The surface that the starting nanobody covered on its target, a dinitrogenase iron-molybdenum cofactor biosynthesis domain-containing protein from Campylobacterota, ran across a strand, neighbouring loops and part of a helix. It mixed hydrophobic leucines with charged side chains and exposed backbone.

Target sequence: MKVAVPVEGENLKIAQRTGRAPYFAIFEYDGNDFKLLSLNENTHAGEHDHEEGHQEEHSKNEVAHHHKHVKASKLEGCDYIIVRGLGPNMKDALEMEGIKIIKVRKDAGENALEILENIKGELK

Starting binder sequence: DVQLVESGGGLVQAGGSLRLSCAASGFTISSHIMYWGRQAPGKGREWVSGIYPGGGATAYASSVKGRFTISRDNAKNTLYLQMNNLKPEDTALYYCARIVLRGGQPIPDYWGQGTQVTVSS

Predicted complex (target, then binder):
Amino acid sequence: MKVAVPVEGENLKIAQRTGRAPYFAIFEYDGNDFKLLSLNENTHAGEHDHEEGHQEEHSKNEVAHHHKHVKASKLEGCDYIIVRGLGPNMKDALEMEGIKIIKVRKDAGENALEILENIKGELK
Amino acid sequence: DVQLVESGGGLVQAGGSLRLSCAASGFTISSHIMYWGRQAPGKGREWVSGIYPGGGATAYASSVKGRFTISRDNAKNTLYLQMNNLKPEDTALYYCARIVLRGGQPIPDYWGQGTQVTVSS
């Protein structure tokens, strides 16, 4: 099973906003433990999300832009993503890829591995 | 020059403990992902444990979780593996590795010669 976590860097601190996270950490979960498979750079983290073209379908353009984000971050094939903050367009984009979303609060911890251990009972 | 020198291996009875050390020179271990790996005779390399920069998040292979503890001493630039409740299947050459990211993937770019751990029943 593959689980994604938006993180601030190699220290694996969970990012507060998924779409602005500098990286996505991809973990393999074998039913007991997590191993880092990759730390994928989010090349769109610094972009201001003005998805407006000159066309007037802003909501569809925003979802399509976020869907390109998901693909560019190599999140295809992940079963879950663990997030602190998630906007509706990013939520829709992740769901288009079949990725299940688990939203966590601060009391789950700040480090991805700590958080994953605390919520691993939800990974099926 | 980057060097990694493992020590602390030896012969130990099942149920016993050992502490492995990995002395690093030529770089600062706190700035890198560091792994412990092992290789049993006639088998491939197996990832054992990792420690991450900053807050020092750690991860373990399921076969060693709860028995092994990875740590580092930044003042000594040294990585450790505390191994408790050792089993015969833990018999292997243990090595530390410095990890870099290549296309996002963790890949060892330097590793030591290793230290032998032999666990008798």

Residues are numbered sequentially along each chain, without an antibody numbering scheme. All structures and binding effects described here were computed, not measured.

In the binder's CDR2 loop, Y52 lay against target L12, L36 and L113, P53 met E10, and A57 and A59 rested on L113. In CDR3, L101 touched target E10 and L39, G104 hydrogen-bonded to the L39 backbone, and P106 sat against L37. From the framework, W47 touched target K35, the S62 backbone hydrogen-bonded to D33, and K65 formed salt bridges with D33 and E117.

## Trial 1: I33F

The edit I33F, in CDR1, gave a large predicted loss against the starting design. The isoleucine had only grazed target E10, yet with phenylalanine the binder could not be placed reliably on the target. So faint a contact did not explain the result, although the larger ring may have crowded the binder's own loops. The edit was dropped.

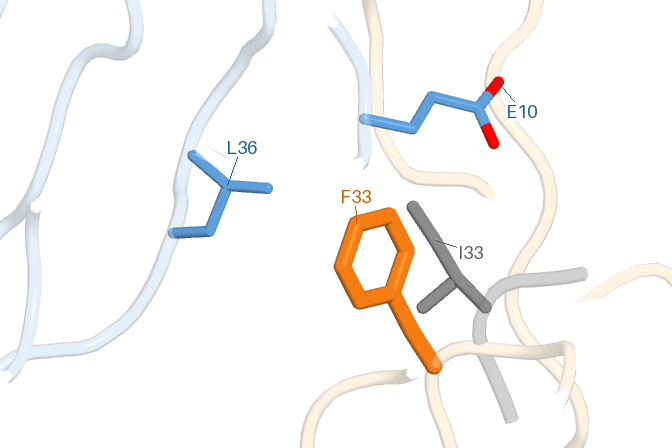
The I33F edit, with the old side chain in gray, the new one in orange, and target E10 and L36 in blue. Each close-up shows one of several predicted models, with close polar atoms joined by dashes; the text goes by what most predictions agree on, which may be fewer bonds.

## Trial 2: Y52F and G104W

With Y52F in CDR2 and G104W in CDR3, the variant underperformed the starting design in silico. The first edit removed a hydroxyl from the ring lying against target L12, L36 and L113. The second added a bulky indole where the binder's backbone bonded to that of target L39. No dependable binding arrangement emerged, and the loss could not be assigned to either edit. The pair was set aside.

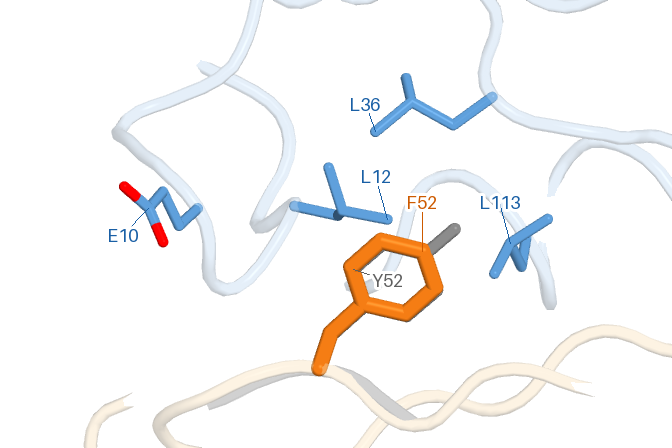
The Y52F edit, superimposed on the earlier complex, with target E10, L12, L36 and L113.

## Trial 3: P53S

After P53S in CDR2, computed binding went down sharply. The proline had rested against target E10, while the contacts of the serine remained uncertain. Proline restricts the backbone, so serine may have loosened the loop as well as offering less nonpolar surface. P53 stayed.

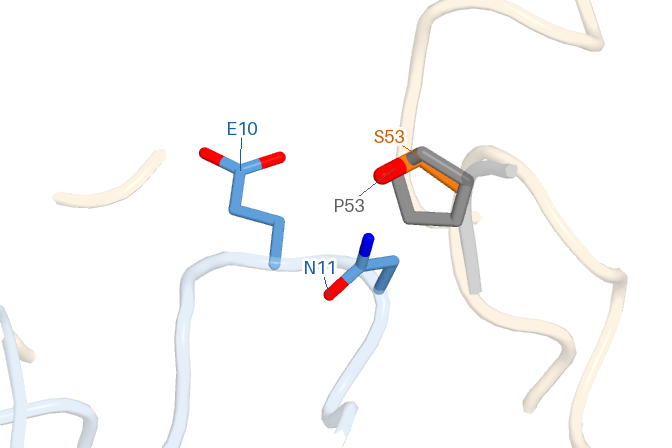
The P53S edit beside target E10 and N11.

## Trial 4: P106Y

The CDR3 edit P106Y was expected to make a much weaker binder than the starting design. Proline had sat against target L37, and the tyrosine variant had no well-defined position on the target. A compact, rigid residue probably suited this close approach to the strand better than a long aromatic one. The edit was discarded.

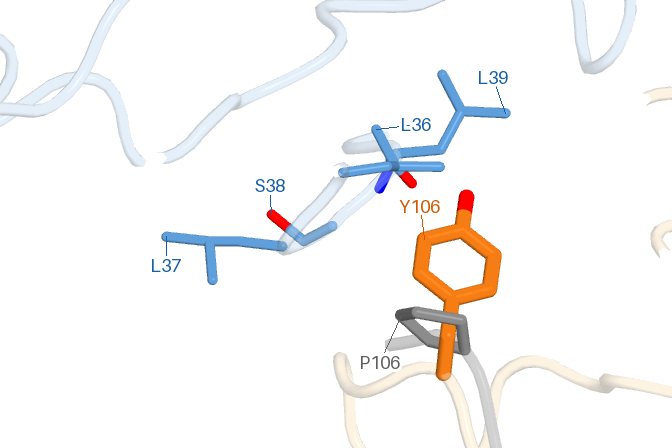
The P106Y edit, superimposed on the earlier complex, along target L36, L37, S38 and L39.

## Trial 5: Y35L and G104M

Combining Y35L in CDR1 with G104M in CDR3 brought a large predicted loss, leaving the starting design in place. Binder Y35 had only brushed target L36, whereas G104 had bonded backbone to backbone with target L39. The new complex was too uncertain to interpret. Methionine may have hindered that bond, or leucine may have changed the binder's internal packing.

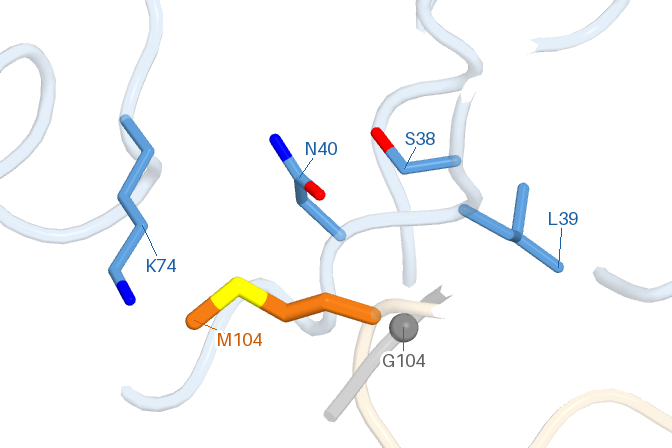
The G104M edit near target S38, L39, N40 and K74.

## Trial 6: A59F

With A59F in CDR2, the variant outperformed the starting design in silico. Alanine had touched target L113, but phenylalanine lay against target D33 and K35, and the binder shifted. An aromatic ring can cover the carbon portions of charged side chains, especially the long stem of lysine.

Binder Y52 gained hydrogen bonds to the backbone of target F34 and L36, and the backbone of binder Y60 bonded to target D33. In exchange, binder W47, Y52 and P53 lost their respective contacts with target K35, L12 and E10. The benefit may therefore have come from the rearrangement as much as from the ring itself. This variant became the best design so far.

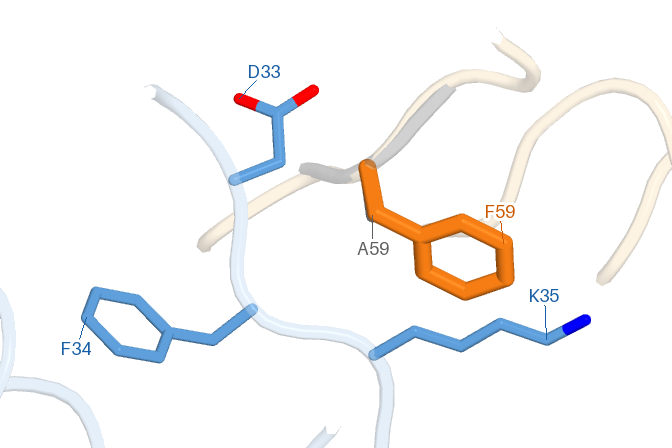
The A59F edit, with the two binders superimposed, beside target D33, F34 and K35.

## Trial 7: L101D

Adding L101D, in CDR3, to the A59F design sent computed binding steeply down. Leucine had nestled against target E10, L36 and L39, and no reliable fit was found with aspartate. A carboxylate would be poorly solvated beside the leucines and repelled by E10, which plausibly accounted for the loss. L101 was retained.

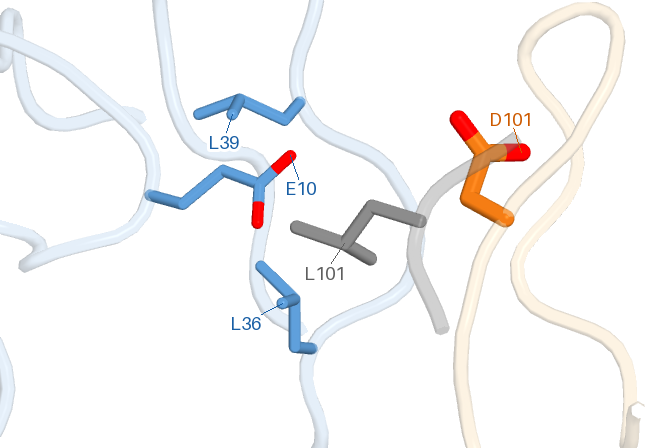
The L101D edit, superimposed on the earlier complex, with target E10, L36 and L39.

## Trial 8: G104F

The variant carrying G104F in CDR3 underperformed the best design so far by a wide margin in silico and was dropped. Glycine had hydrogen-bonded to the backbone of target L39, whereas the phenylalanine variant could not be positioned with confidence. Because this edit came alone, it suggested that the backbone pairing needed the small size or conformational freedom of glycine.

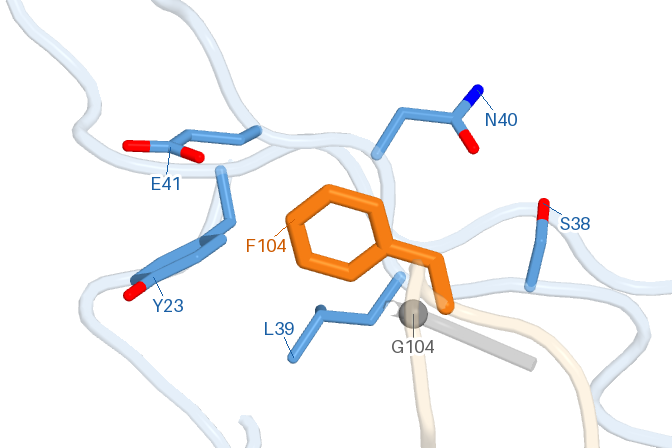
The G104F edit, superimposed on the earlier complex, among target Y23, S38, L39, N40 and E41.

## Trial 9: I33Y and F59A

Together, I33Y in CDR1 and the reversion F59A in CDR2 produced a large predicted loss. Binder I33 had lightly touched target L36, and F59 had covered target D33 and K35; the new contacts were unresolved. The pair undid a favorable edit and again put an aromatic ring at position 33, so both may have contributed. Neither was kept.

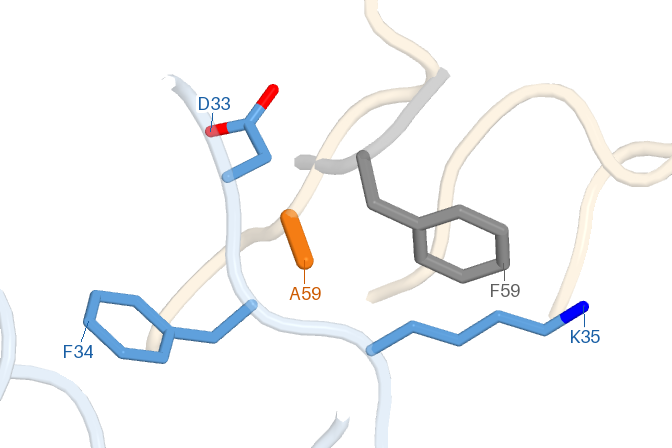
The F59A edit beside target D33, F34 and K35.

## Trial 10: F59Q and G104V

A design with F59Q in CDR2 and G104V in CDR3 was expected to be a far weaker binder than the A59F design, which stayed in place. Polar, flexible glutamine replaced the ring against target D33 and K35, and branched valine may have strained the backbone pairing with target L39. The variant's placement was uncertain, and the effects could not be separated.

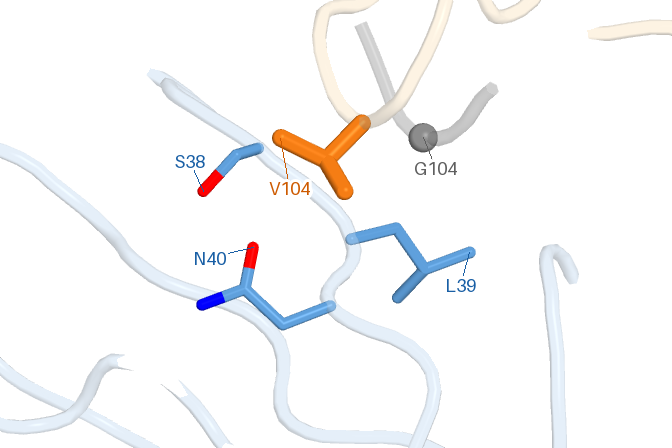
The G104V edit next to target S38, L39 and N40.

## Trial 11: I33L and P106F

When I33L in CDR1 accompanied P106F in CDR3, computed binding went far down. The old residues had skimmed target L36 and leaned on target L37, respectively, and the new ones yielded no trustworthy complex. The result echoed P106Y, consistent with an aromatic ring fitting poorly there, though I33L could also have mattered. Both edits were discarded.

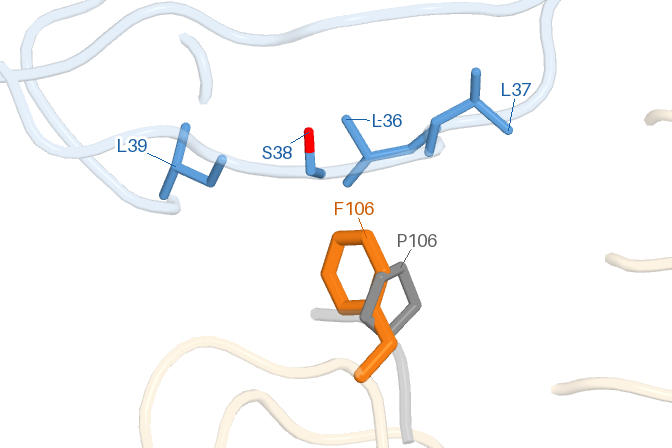
The P106F edit, superimposed on the earlier complex, along target L36, L37, S38 and L39.

## Trial 12: Q105R and P106L

The adjacent CDR3 edits Q105R and P106L led to a large predicted loss and were not carried forward. Q105 had made only glancing contact with target L37 and S38, while P106 had rested on L37. Where their replacements lay was unclear. Leucine preserved hydrophobic character, so the cost may have come from lost proline geometry or from the size and charge of arginine.

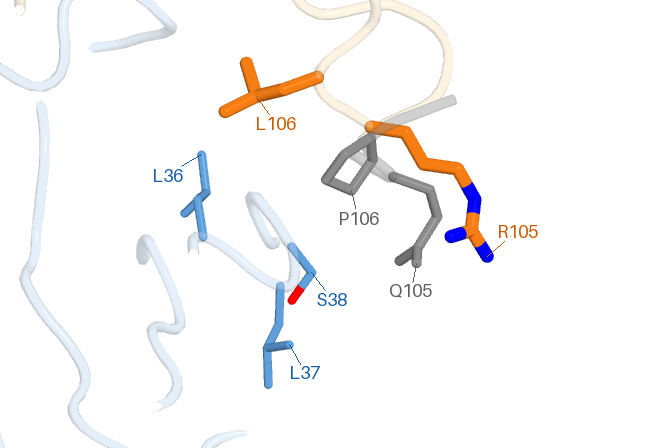
The Q105R and P106L edits with target L36, L37 and S38.

## Trial 13: Y52A and F59A

With Y52A and F59A in CDR2, the binder greatly underperformed the best design so far in silico. Y52 had hydrogen-bonded to the target backbone and pressed against target L36 and L113, while F59 had met target D33 and K35. No convincing arrangement remained, probably because methyl groups could not fill the space left by the rings. Both edits were dropped.

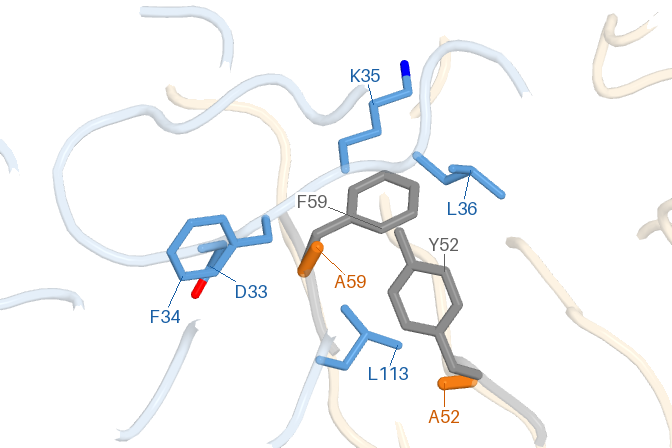
The Y52A and F59A edits, superimposed on the earlier complex, with target D33, F34, K35, L36 and L113.

## Trial 14: Y52L

On its own, Y52L in CDR2 caused a large predicted loss, and the A59F design stood. Leucine could not reproduce the tyrosine's hydrogen bonds to the backbone of target F34 and L36, nor offer a flat ring to target L36 and L113. Its own contacts could not be established, but hydrophobicity alone appeared insufficient here.

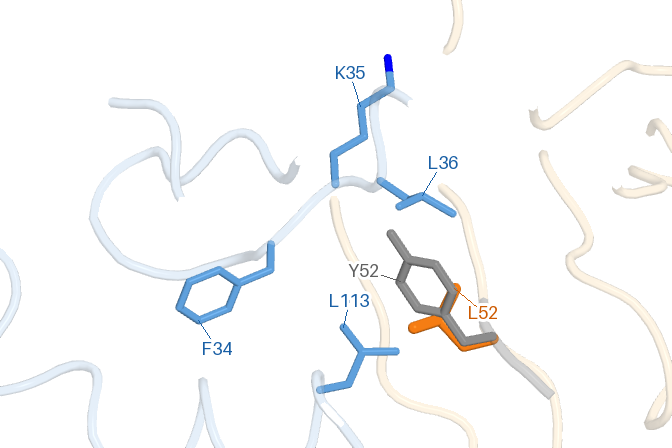
The Y52L edit, superimposed on the earlier complex, with target F34, K35, L36 and L113.

## Trial 15: Y52F and G56A

After Y52F and G56A, both in CDR2, computed binding went up greatly over the A59F design. F52 gave up the tyrosine's hydrogen bonds but kept contact with target L36 and L113 and added L12, a leucine cluster well suited to a nonpolar ring. G56 had had no lasting target contact, whereas the backbone of A56 hydrogen-bonded to target N111, perhaps because alanine steadied the loop.

The binder shifted again. P53 regained target E10, A57 moved from target L113 to L12 and N111, and F59 left target D33 and K35 for L113. Neither edit was tested alone, so the credit belonged to the pair. Y52F had also appeared in trial 2, but alongside G104W and without F59 or A56. Both edits were carried forward into the new best design so far.

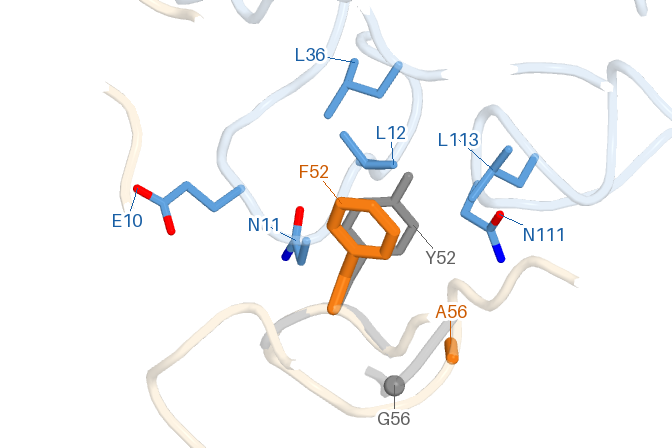
The Y52F and G56A edits, with the two binders superimposed, among target E10, N11, L12, L36, N111 and L113.

## Trial 16: F52L and F59A

The CDR2 edits F52L and F59A were expected to yield a much weaker binder than the trial 15 design. They removed the rings that had covered target L12, L36 and L113, and the variant found no clear seat on the target. Smaller side chains probably left this patch poorly filled, though the share of each edit was unknown. Neither was kept.

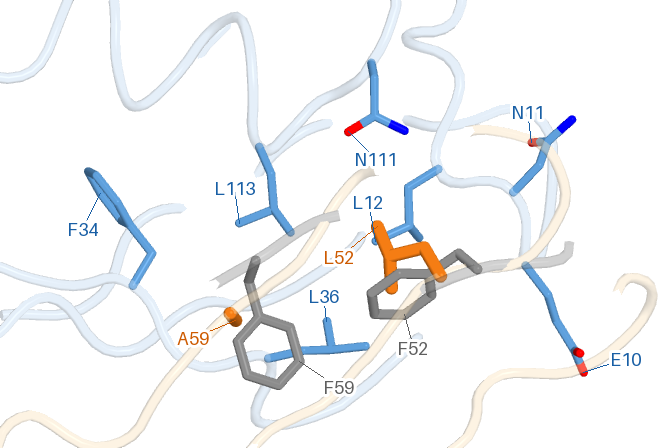
The F52L and F59A edits with target E10, N11, L12, F34, L36, N111 and L113.

## The final design and the target's preferences

The best design overall came from trial 15 and carried Y52F, G56A and A59F. It far outperformed the starting design in silico, and its interface was predicted with confidence.

Final binder sequence: DVQLVESGGGLVQAGGSLRLSCAASGFTISSHIMYWGRQAPGKGREWVSGIFPGGAATFYASSVKGRFTISRDNAKNTLYLQMNNLKPEDTALYYCARIVLRGGQPIPDYWGQGTQVTVSS

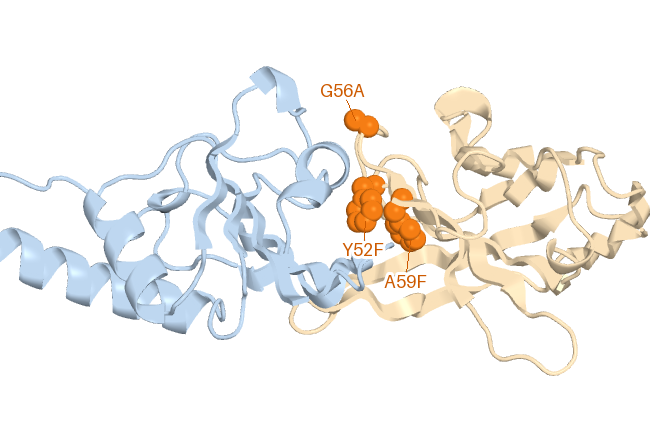
The whole final complex, with the target in pale blue, the binder in pale orange, and the side chains changed by Y52F, G56A and A59F as orange spheres.

The predictions favored aromatic rings over the target's leucine patch, with binder F52 against L12, L36 and L113 and F59 against L113. Beside them they favored compact residues: P53 on target E10, A56 bonding through its backbone to target N111, and A57 against target L12 and N111. Along the strand, they favored the original CDR3, with hydrophobic L101 on target E10 and L39, G104 pairing with the L39 backbone, and P106 now on L36. Framework S62 hydrogen-bonded to target D33, and K65 formed a salt bridge with target E117 despite the like charge of nearby K120, although neither binder position was varied.

The predictions argued against negative charge at binder position 101, bulk at 104, replacement of the prolines at 53 and 106, aromatic rings at 33, and loss of the rings at 52 and 59, with some of this evidence coming from paired edits. Overall, they favored fitting CDR2 to the leucine patch while preserving the glycine and prolines that appeared to shape the binding loops.